Researcher: The target is acetaldehyde dehydrogenase from Burkholderiales, possibly a single domain of it: MTSTREAVVATPHALRVIGELQQRHGALMFYQSHGCCDGSTPMCFVQGEMGLNASDVLLGQIGGVPFYASEAQAEYLQATQLVIDVGQGSLGTFSLEDADGLHFKALSRLWPEPEALPEAQPPRG

The starting nanobody, numbered sequentially along the chain like the target, is: QVQLQESGGGLVQAGGSLRLSCAASGYNFENSNSGWYRQAPGKEREFVAAIGRLGTTLYADSVKGRFTISRDNAKNTVYLQMNSLKPEDTAVYYCAAADPGDAHPKYWGQGTQVTVSS

Modelled complex:
Amino acid sequence: MTSTREAVVATPHALRVIGELQQRHGALMFYQSHGCCDGSTPMCFVQGEMGLNASDVLLGQIGGVPFYASEAQAEYLQATQLVIDVGQGSLGTFSLEDADGLHFKALSRLWPEPEALPEAQPPRG
Amino acid sequence: QVQLQESGGGLVQAGGSLRLSCAASGYNFENSNSGWYRQAPGKEREFVAAIGRLGTTLYADSVKGRFTISRDNAKNTVYLQMNSLKPEDTAVYYCAAADPGDAHPKYWGQGTQVTVSS
């Protein structure tokens, strides 16, 4: 195993829920939604149920499940590690865990030794 | 103009069946997630079932084994087959859909009443 630095990781509780969803549904995928207003929500689908744009980025994997985000979200998160956890309660979304009365949630944290920030990039669109 | 129109609600005795339909127009139906929610008087709207663009289905625990969601892309229609109905299933049922690439319901129908008598 040669993992140097993971942009996205999951708590033990999230890994357990991911494993249960994999057993029930097969191959999965995550997409970090921009969310409305104050935040973004990780959303879980069967692989392929969420259509990816050409500009979407693979941030990494959690529990063996690919985790995607928009290019803009990936740029925003460059200096941070995204930690995926599970909360109690349905948020009323189409995410797979919502049917079990759960919701995935994300927290950003700085890495202990942040990588150098990239040079400024042009605004998108 | 995006429109979702439910039909098929009504009064039924406990143990009976109903089939709800949701006709969709004005958006990319075949690439969107669709679902059914319900709201009983004095309660918050709750998730019932969802179906994805590839046909993956989800159900609330309270309806598993009794309700079946399906879709027909040729007719731009989502169905909810409700069997073994209980008085607790009494509610207004709403069809909902998200934009492609999103899981947050954005478009909603006006609702259809389902009443299950004991």
């Amino acid at each position: 195993m040669t993992s140097t630095r993971e942009a996205v990781v999951a708590t033990p509780h999230a890994l357990r829920v991911i494993g249960e969803l994999q057993q029930r549904h097969g191959a999965l995928m995550f997409y970090q939604s921009h969310g409305c207003c104050d935040g973004s929500t990780p959303m879980c689908f069967v692989q392929g149920e969420m259509g990816l744009n050409a500009s979407d980025v693979l941030l990494g994997q959690i529990g063996g499940v690919p985790f995607y985000a928009s290019e803009a979200q990936a740029e925003y998160l460059q200096a941070t590690q995204l930690v995926i956890d599970v909360g109690q309660g349905s948020l009323g979304t189409f995410s797979l865990e919502d049917a079990d009365g759960l919701h995935f949630k994300a927290l950003s944290r700085l890495w202990p030794e942040p990588e150098a920030l990239p040079e400024a990039q042009p605004p998108r669109g | 103009q995006v429109q979702l129109q439910e039909s098929g609600g009504g009064l039924v005795q406990a143990g009976g069946s109903l089939r709800l339909s949701c006709a969709a127009s004005g958006y990319n139906f075949e690439n969107s997630n669709s679902g059914w929610y319900r709201q009983a008087p004095g309660k918050e709207r709750e998730f019932v079932a969802a179906i994805g663009r590839l046909g993956t289905t989800l159900y609330a625990d309270s309806v598993k084994g009794r309700f079946t969601i399906s879709r027909d892309n040729a007719k731009n229609t989502v169905y909810l087959q409700m069997n073994s109905l209980k008085p607790e299933d009494t509610a207004v049922y709403y069809c909902a859909a998200a934009d492609p690439g999103d899981a947050h319901p954005k478009y909603w129908g006006q609702g259809t009443q389902v009443t299950v008598s004991s």

Modeller: Every structure and binding outcome here comes from computation, not from experiment.

Researcher: The first variant is R53G, in CDR2. The binder's R53 lies against target E49 and hydrogen bonds to the backbone of G48 and E49. What happens without its side chain?

Modeller: Predicted binding is weaker, so the starting design remains the reference. The variant has no reliable docked position from which to read contacts. Glycine probably costs the support that a long side chain gives along this target loop, and it may loosen CDR2.

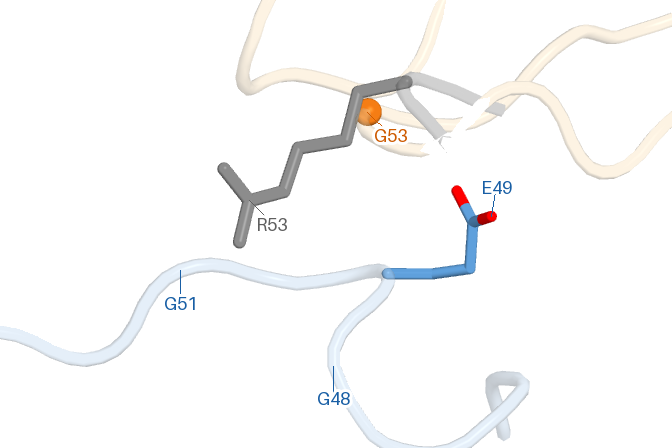
R53G near target G48, E49 and G51, with the old side chain gray, the new one orange and the target's residues blue. Each close-up shows one of several predicted models, with close polar atoms joined by dashes; some don't hold up in repeat predictions, and the text doesn't count them.

Researcher: What about L54Y+P105V? L54 in CDR2 rests on target G48 and E49, with a backbone hydrogen bond to E49. P105 in CDR3 sits against target G92 and F94.

Modeller: This is a poorer predicted binder, and neither change is kept. Its placement is uncertain. Tyrosine may fit the target loop less well than leucine, or CDR3 may need proline's rigidity, but the pair cannot be separated.

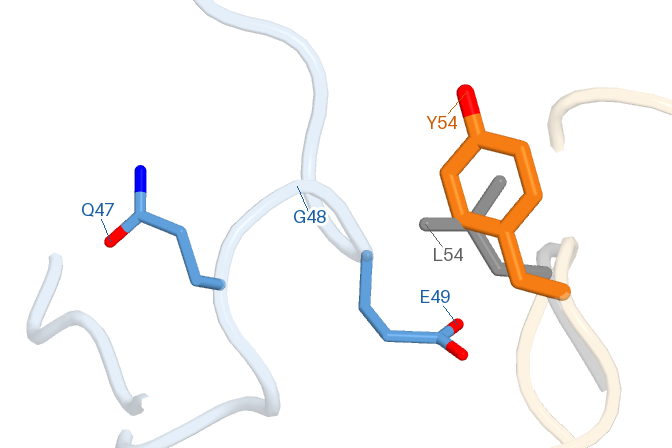
L54Y beside target Q47, G48 and E49.

Researcher: A103G removes a methyl group in CDR3. The alanine contacts target M43, F45 and F94, and shares a main-chain hydrogen bond with F94. How does glycine do?

Modeller: Predicted affinity increases, and A103G enters the reference. Glycine keeps the main-chain bond but gives up the nonpolar contacts, so the contacts alone don't explain the gain. Perhaps the loop settles more easily with a smaller, more flexible residue.

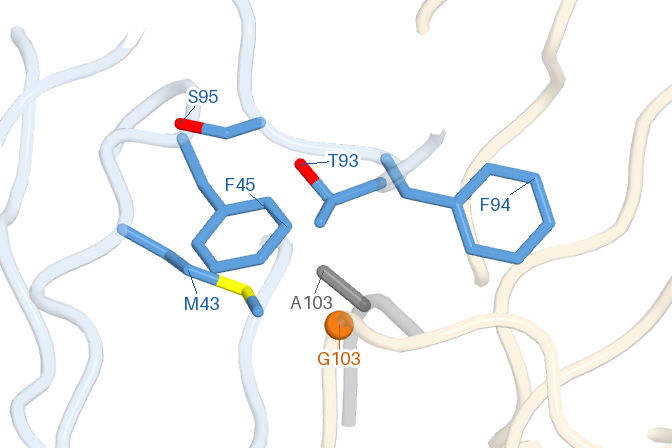
A103G with target M43, F45, T93, F94 and S95.

Researcher: In G55R+A96F, both residues grow. G55 in CDR2 now only grazes target E49, and A96 in CDR3 only grazes target F94. What follows?

Modeller: The modelled interaction gets much weaker, and the reference stands. No dependable complex emerges. Arginine near a glutamate and phenylalanine near another ring sound complementary, but either may lack room, and the CDR2 turn may rely on glycine.

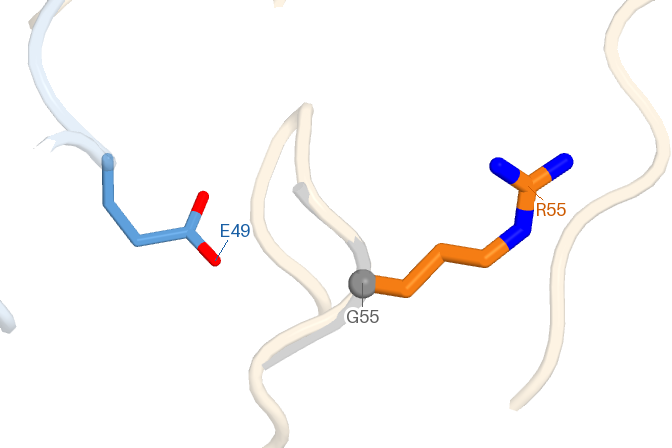
G55R overlaid on the earlier design's pose, next to target E49.

Researcher: And A98T+D102G, both in CDR3? The binder's A98 touches target F94, while its D102 makes only glancing contact with target M50.

Modeller: Predicted binding is far weaker, so both are dropped. The binding mode is unresolved, which leaves the cause open. A branched threonine could crowd F94, or replacing the aspartate with glycine could unsettle the loop.

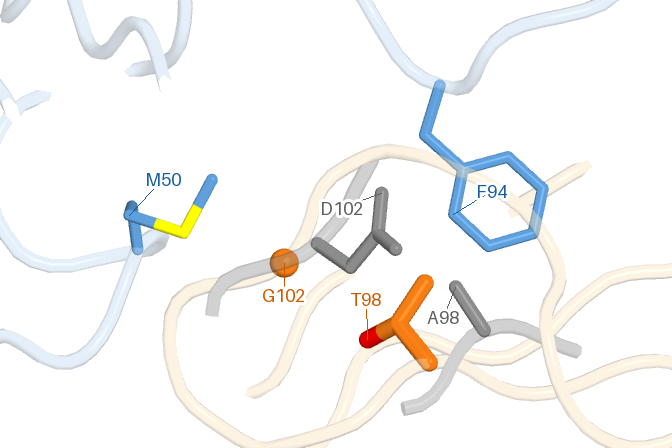
A98T and D102G, shown with target M50 and F94.

Researcher: What does G52Y+H104R do? G52 in CDR2 just brushes target E49, and H104 in CDR3 leans on target M43.

Modeller: It is a better predicted binder and becomes the reference. Y52 reaches target F45, E49 and F94, and hydrogen bonds to the F94 backbone. R104 stays against M43 and adds a salt bridge with target D38, although the binder's T56 loses contact with target V46. The ring plausibly fills vacant space by the aromatic patch while arginine finds an opposite charge. Either or both could account for the gain.

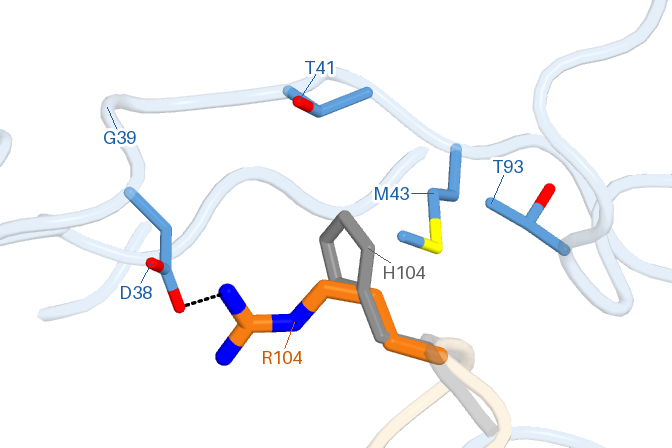
H104R among target D38, G39, T41, M43 and T93.

Researcher: Y52K+T56N alters that tyrosine, with its contacts to target F45, E49 and F94. It also alters T56 in CDR2, which touches E49 and hydrogen bonds to it through both backbone and side chain. How does it compare?

Modeller: Predicted affinity decreases sharply, and Y52 and T56 stay. The variant cannot be placed with confidence. Lysine is probably a poor substitute for a ring among phenylalanines, even with E49 nearby, and asparagine may not reproduce threonine's hydroxyl bond.

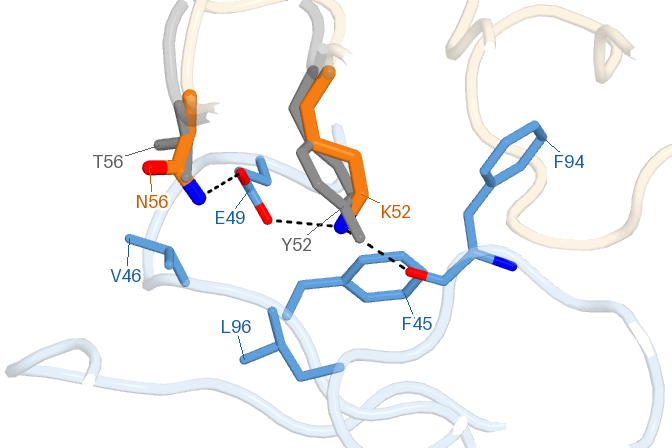
Y52K and T56N with target F45, V46, E49, F94 and L96.

Researcher: Consider N33H+G101N. The binder's N33, in CDR1, contacts target F94. Its G101, in CDR3, skims target M50 and G51.

Modeller: The modelled interaction gets stronger, and both changes pass into the reference. H33 still contacts F94, and N101 lightly touches target Y31, M50, G51 and N53. The binder's P100 gains a main-chain hydrogen bond with G51. A better-seated CDR3 could be the reason, though the contacts change little and neither change is isolated.

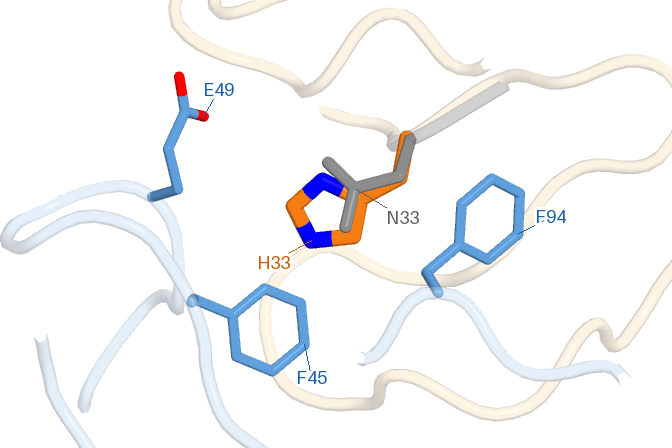
N33H near target F45, E49 and F94.

Researcher: H33N+A50Y+R53K restores the asparagine and alters CDR2. The binder's H33 and A50 both touch target F94, and R53 has its hold on target G48 and E49. What is the result?

Modeller: Predicted binding is stronger, making this the new reference. Y50 lies against target F94 and D98, and hydrogen bonds to D98 and to the backbone of T93 and F94. N33 bonds to the E49 backbone. K53 loses arginine's side-chain hydrogen bonds but keeps its backbone bond and contact with E49.

Elsewhere, the binder's F47 meets target D98 and its D102 meets target S33. An unfavorable pairing of binder D61 with target D100 disappears, as do the binder's Y37 bond to target T93 and some T56 contact with E49. Tyrosine's mix of ring and hydroxyl is a plausible contributor, but the credit belongs to the set.

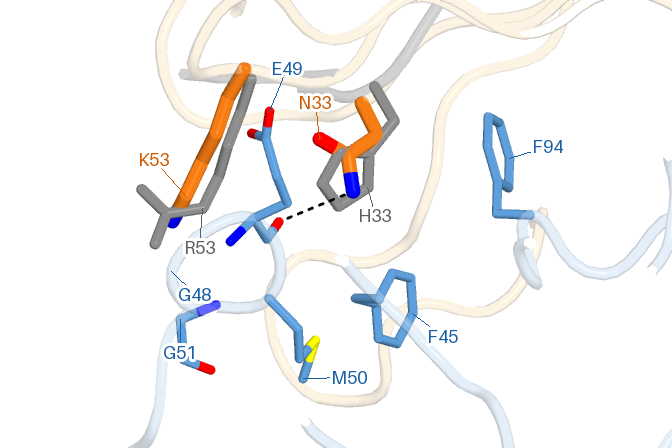
R53K and H33N with target F45, G48, E49, M50, G51 and F94.

Researcher: How about G35Y+L54K? G35 in CDR1 is at the fringe of target F94, and L54 still rests against target G48 and E49.

Modeller: This is a much poorer predicted binder, so the reference is unchanged. There is no trustworthy arrangement to inspect. Tyrosine may not fit beneath F94, and lysine may lose leucine's snug contact. Both variants replacing L54 so far fare worse in prediction, but each carries another change.

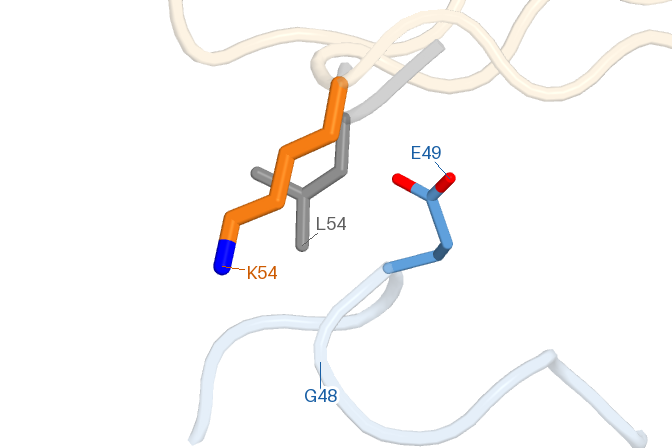
L54K superimposed on the earlier design's pose, beside target G48 and E49.

Researcher: T56S removes just a methyl group. The threonine bonds to target E49 through its backbone and side chain. Does the methyl matter?

Modeller: Predicted affinity is about the same, and the reference keeps T56. Serine preserves both kinds of bond. The binder's R104 gains a hydrogen bond to the backbone of target G39, while G55 loses its backbone bond to E49. The hydroxyl seems to be the useful part of this side chain.

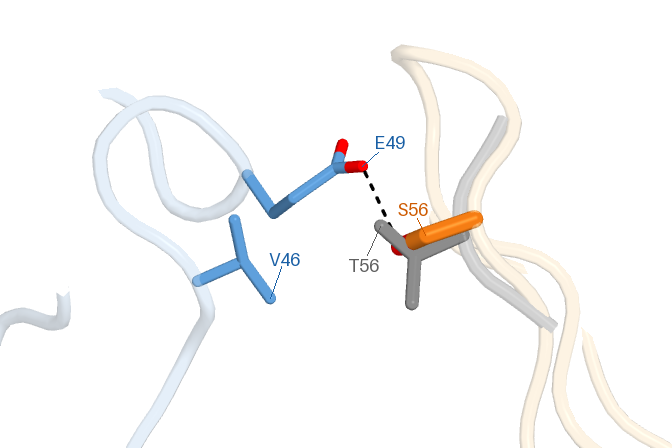
T56S next to target V46 and E49.

Researcher: N33Y+L54G enlarges one residue and shrinks another. N33 touches target F94 and bonds to the E49 backbone, while L54 covers G48 and E49. Where does that lead?

Modeller: To much weaker predicted binding, and neither change is carried forward. Y33 keeps the bond and contacts target F45, M50 and F94, but G54 hardly reaches E49. The binder's Y50 loses its bond to the F94 backbone and its close fit against target D98, which F47 also leaves. Binder Y50, G103 and P105 gain contacts along target G92 to F94, apparently without compensating. The larger ring may displace Y50, or the missing leucine may loosen the hold on E49.

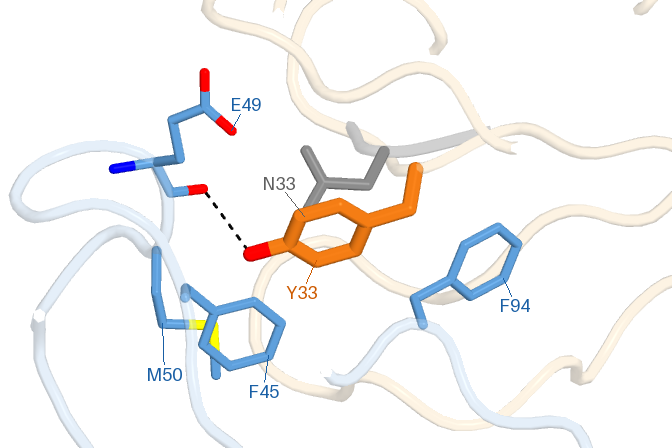
N33Y with target F45, E49, M50 and F94.

Researcher: What about G35S alone, at the glycine that only just reaches target F94?

Modeller: The modelled interaction gets weaker, so glycine stays. S35 makes fuller contact with F94, while the binder's D102 loses target S33. Together with the G35Y variant, this suggests that F94 needs the space glycine leaves. An added contact can also be crowding.

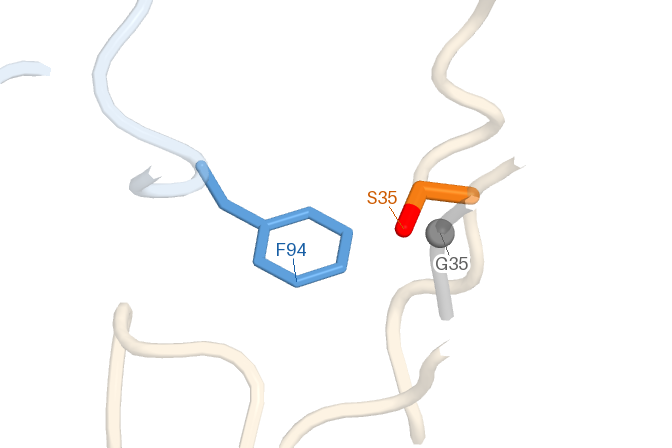
G35S beside target F94.

Researcher: In N33K+Y50L, the asparagine contacting target E49 and F94 becomes lysine. The tyrosine bonded to target T93, F94 and D98 becomes leucine. How does that fare?

Modeller: Predicted affinity decreases greatly, and the reference holds. K33 lies against target F45, M50 and F94 without the bond to E49. L50 retains only F94, and the binder's F47 loses D98. Other contacts shift, including a new bond from binder N101 to target N53 and a lost one from G55 to E49. Leucine cannot replace tyrosine's hydrogen bonds, and lysine puts a charge in a nonpolar patch, so either could be costly.

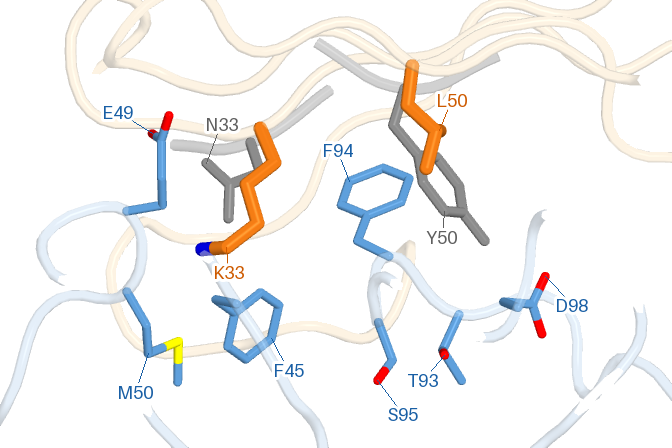
Y50L and N33K with target F45, E49, M50, T93, F94, S95 and D98.

Researcher: And Y52A+N101R? Y52 now spans target F45, E49, F94 and L96 and bonds to the F94 backbone. N101 has a backbone hydrogen bond to target Y31.

Modeller: The variant is a far poorer predicted binder and is set aside. A52 touches only E49, and the binder's Y50 loses its bonds to target F94 and D98. R101 bonds to target Y31 and the G51 backbone, contacts N53 and forms a salt bridge with D56. Those gains at the edge probably cannot offset losing the central ring, which fits the Y52K variant too.

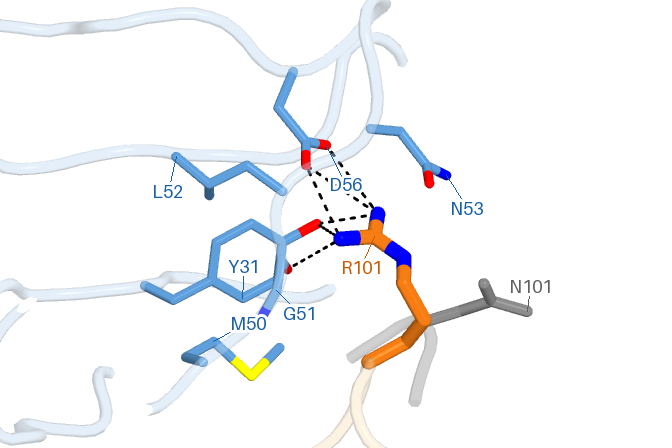
N101R among target Y31, M50, G51, L52, N53 and D56.

Researcher: What happens with G55F+A98S+N101Y? The binder's G55 and N101 bond through their backbones to target E49 and Y31 respectively, and its A98 sits against target F94.

Modeller: Predicted binding is weaker, and the reference is retained. F55 loses the bond and scarcely meets E49, while S98 still touches F94. Y101 lies along target G51, L52 and N53 without the Y31 bond. Binder P100 and G103 gain main-chain bonds, but Y50 loses its bond to F94 and some contact with target D98. The CDR2 turn may prefer glycine, as the G55R variant also hints, though no single change is isolated.

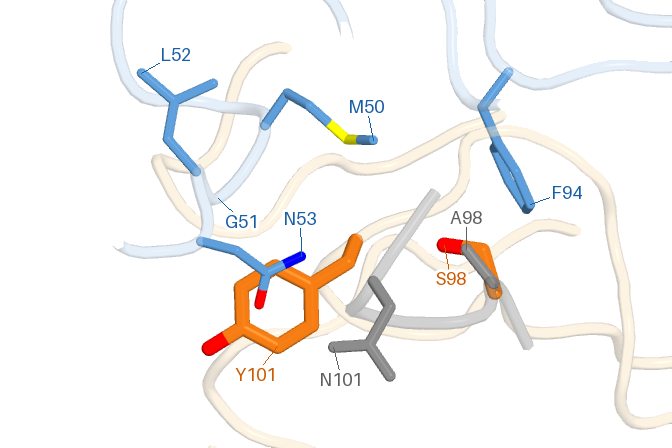
N101Y and A98S with target M50, G51, L52, N53 and F94.

Researcher: Which design comes out best overall?

Modeller: The one carrying A50Y+G52Y+R53K+G101N+A103G+H104R. Its predicted binding is far stronger than the starting design's, and its interface is modelled with confidence. Its sequence is: QVQLQESGGGLVQAGGSLRLSCAASGYNFENSNSGWYRQAPGKEREFVAYIYKLGTTLYADSVKGRFTISRDNAKNTVYLQMNSLKPEDTAVYYCAAADPNDGRPKYWGQGTQVTVSS

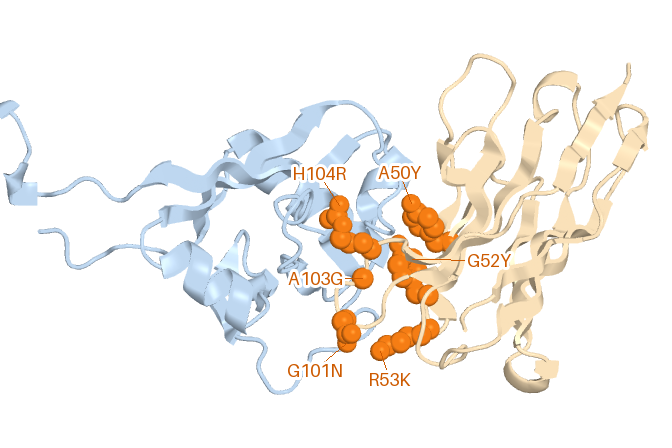
The whole final complex, with the target pale blue, the binder pale orange and the side chains that differ from the start as orange spheres.

Researcher: So what does this target want from a binder?

Modeller: The predictions favor surrounding target F94 with rings that also hydrogen bond. Binder Y50 reaches toward target D98 and Y52 toward F45, with N33, A98 and P105 close around F94. Target E49 is the other anchor, held largely by the backbone of binder residues 53 to 56. That stretch does best with a long basic residue at 53, leucine at 54, glycine at 55 and a small hydroxyl side chain at 56. In CDR3, the favored design has glycine at 103, R104 paired with target D38, and N101 by target Y31.

The predictions argue against adding a side chain at binder position 35 or stripping the one at 53. Less certainly, since these changes come in combinations, they disfavor losing either tyrosine, replacing L54, or enlarging 55, 96 or 98. Extra contacts at the edge do not appear to repay disturbing the fit around target F94 and E49.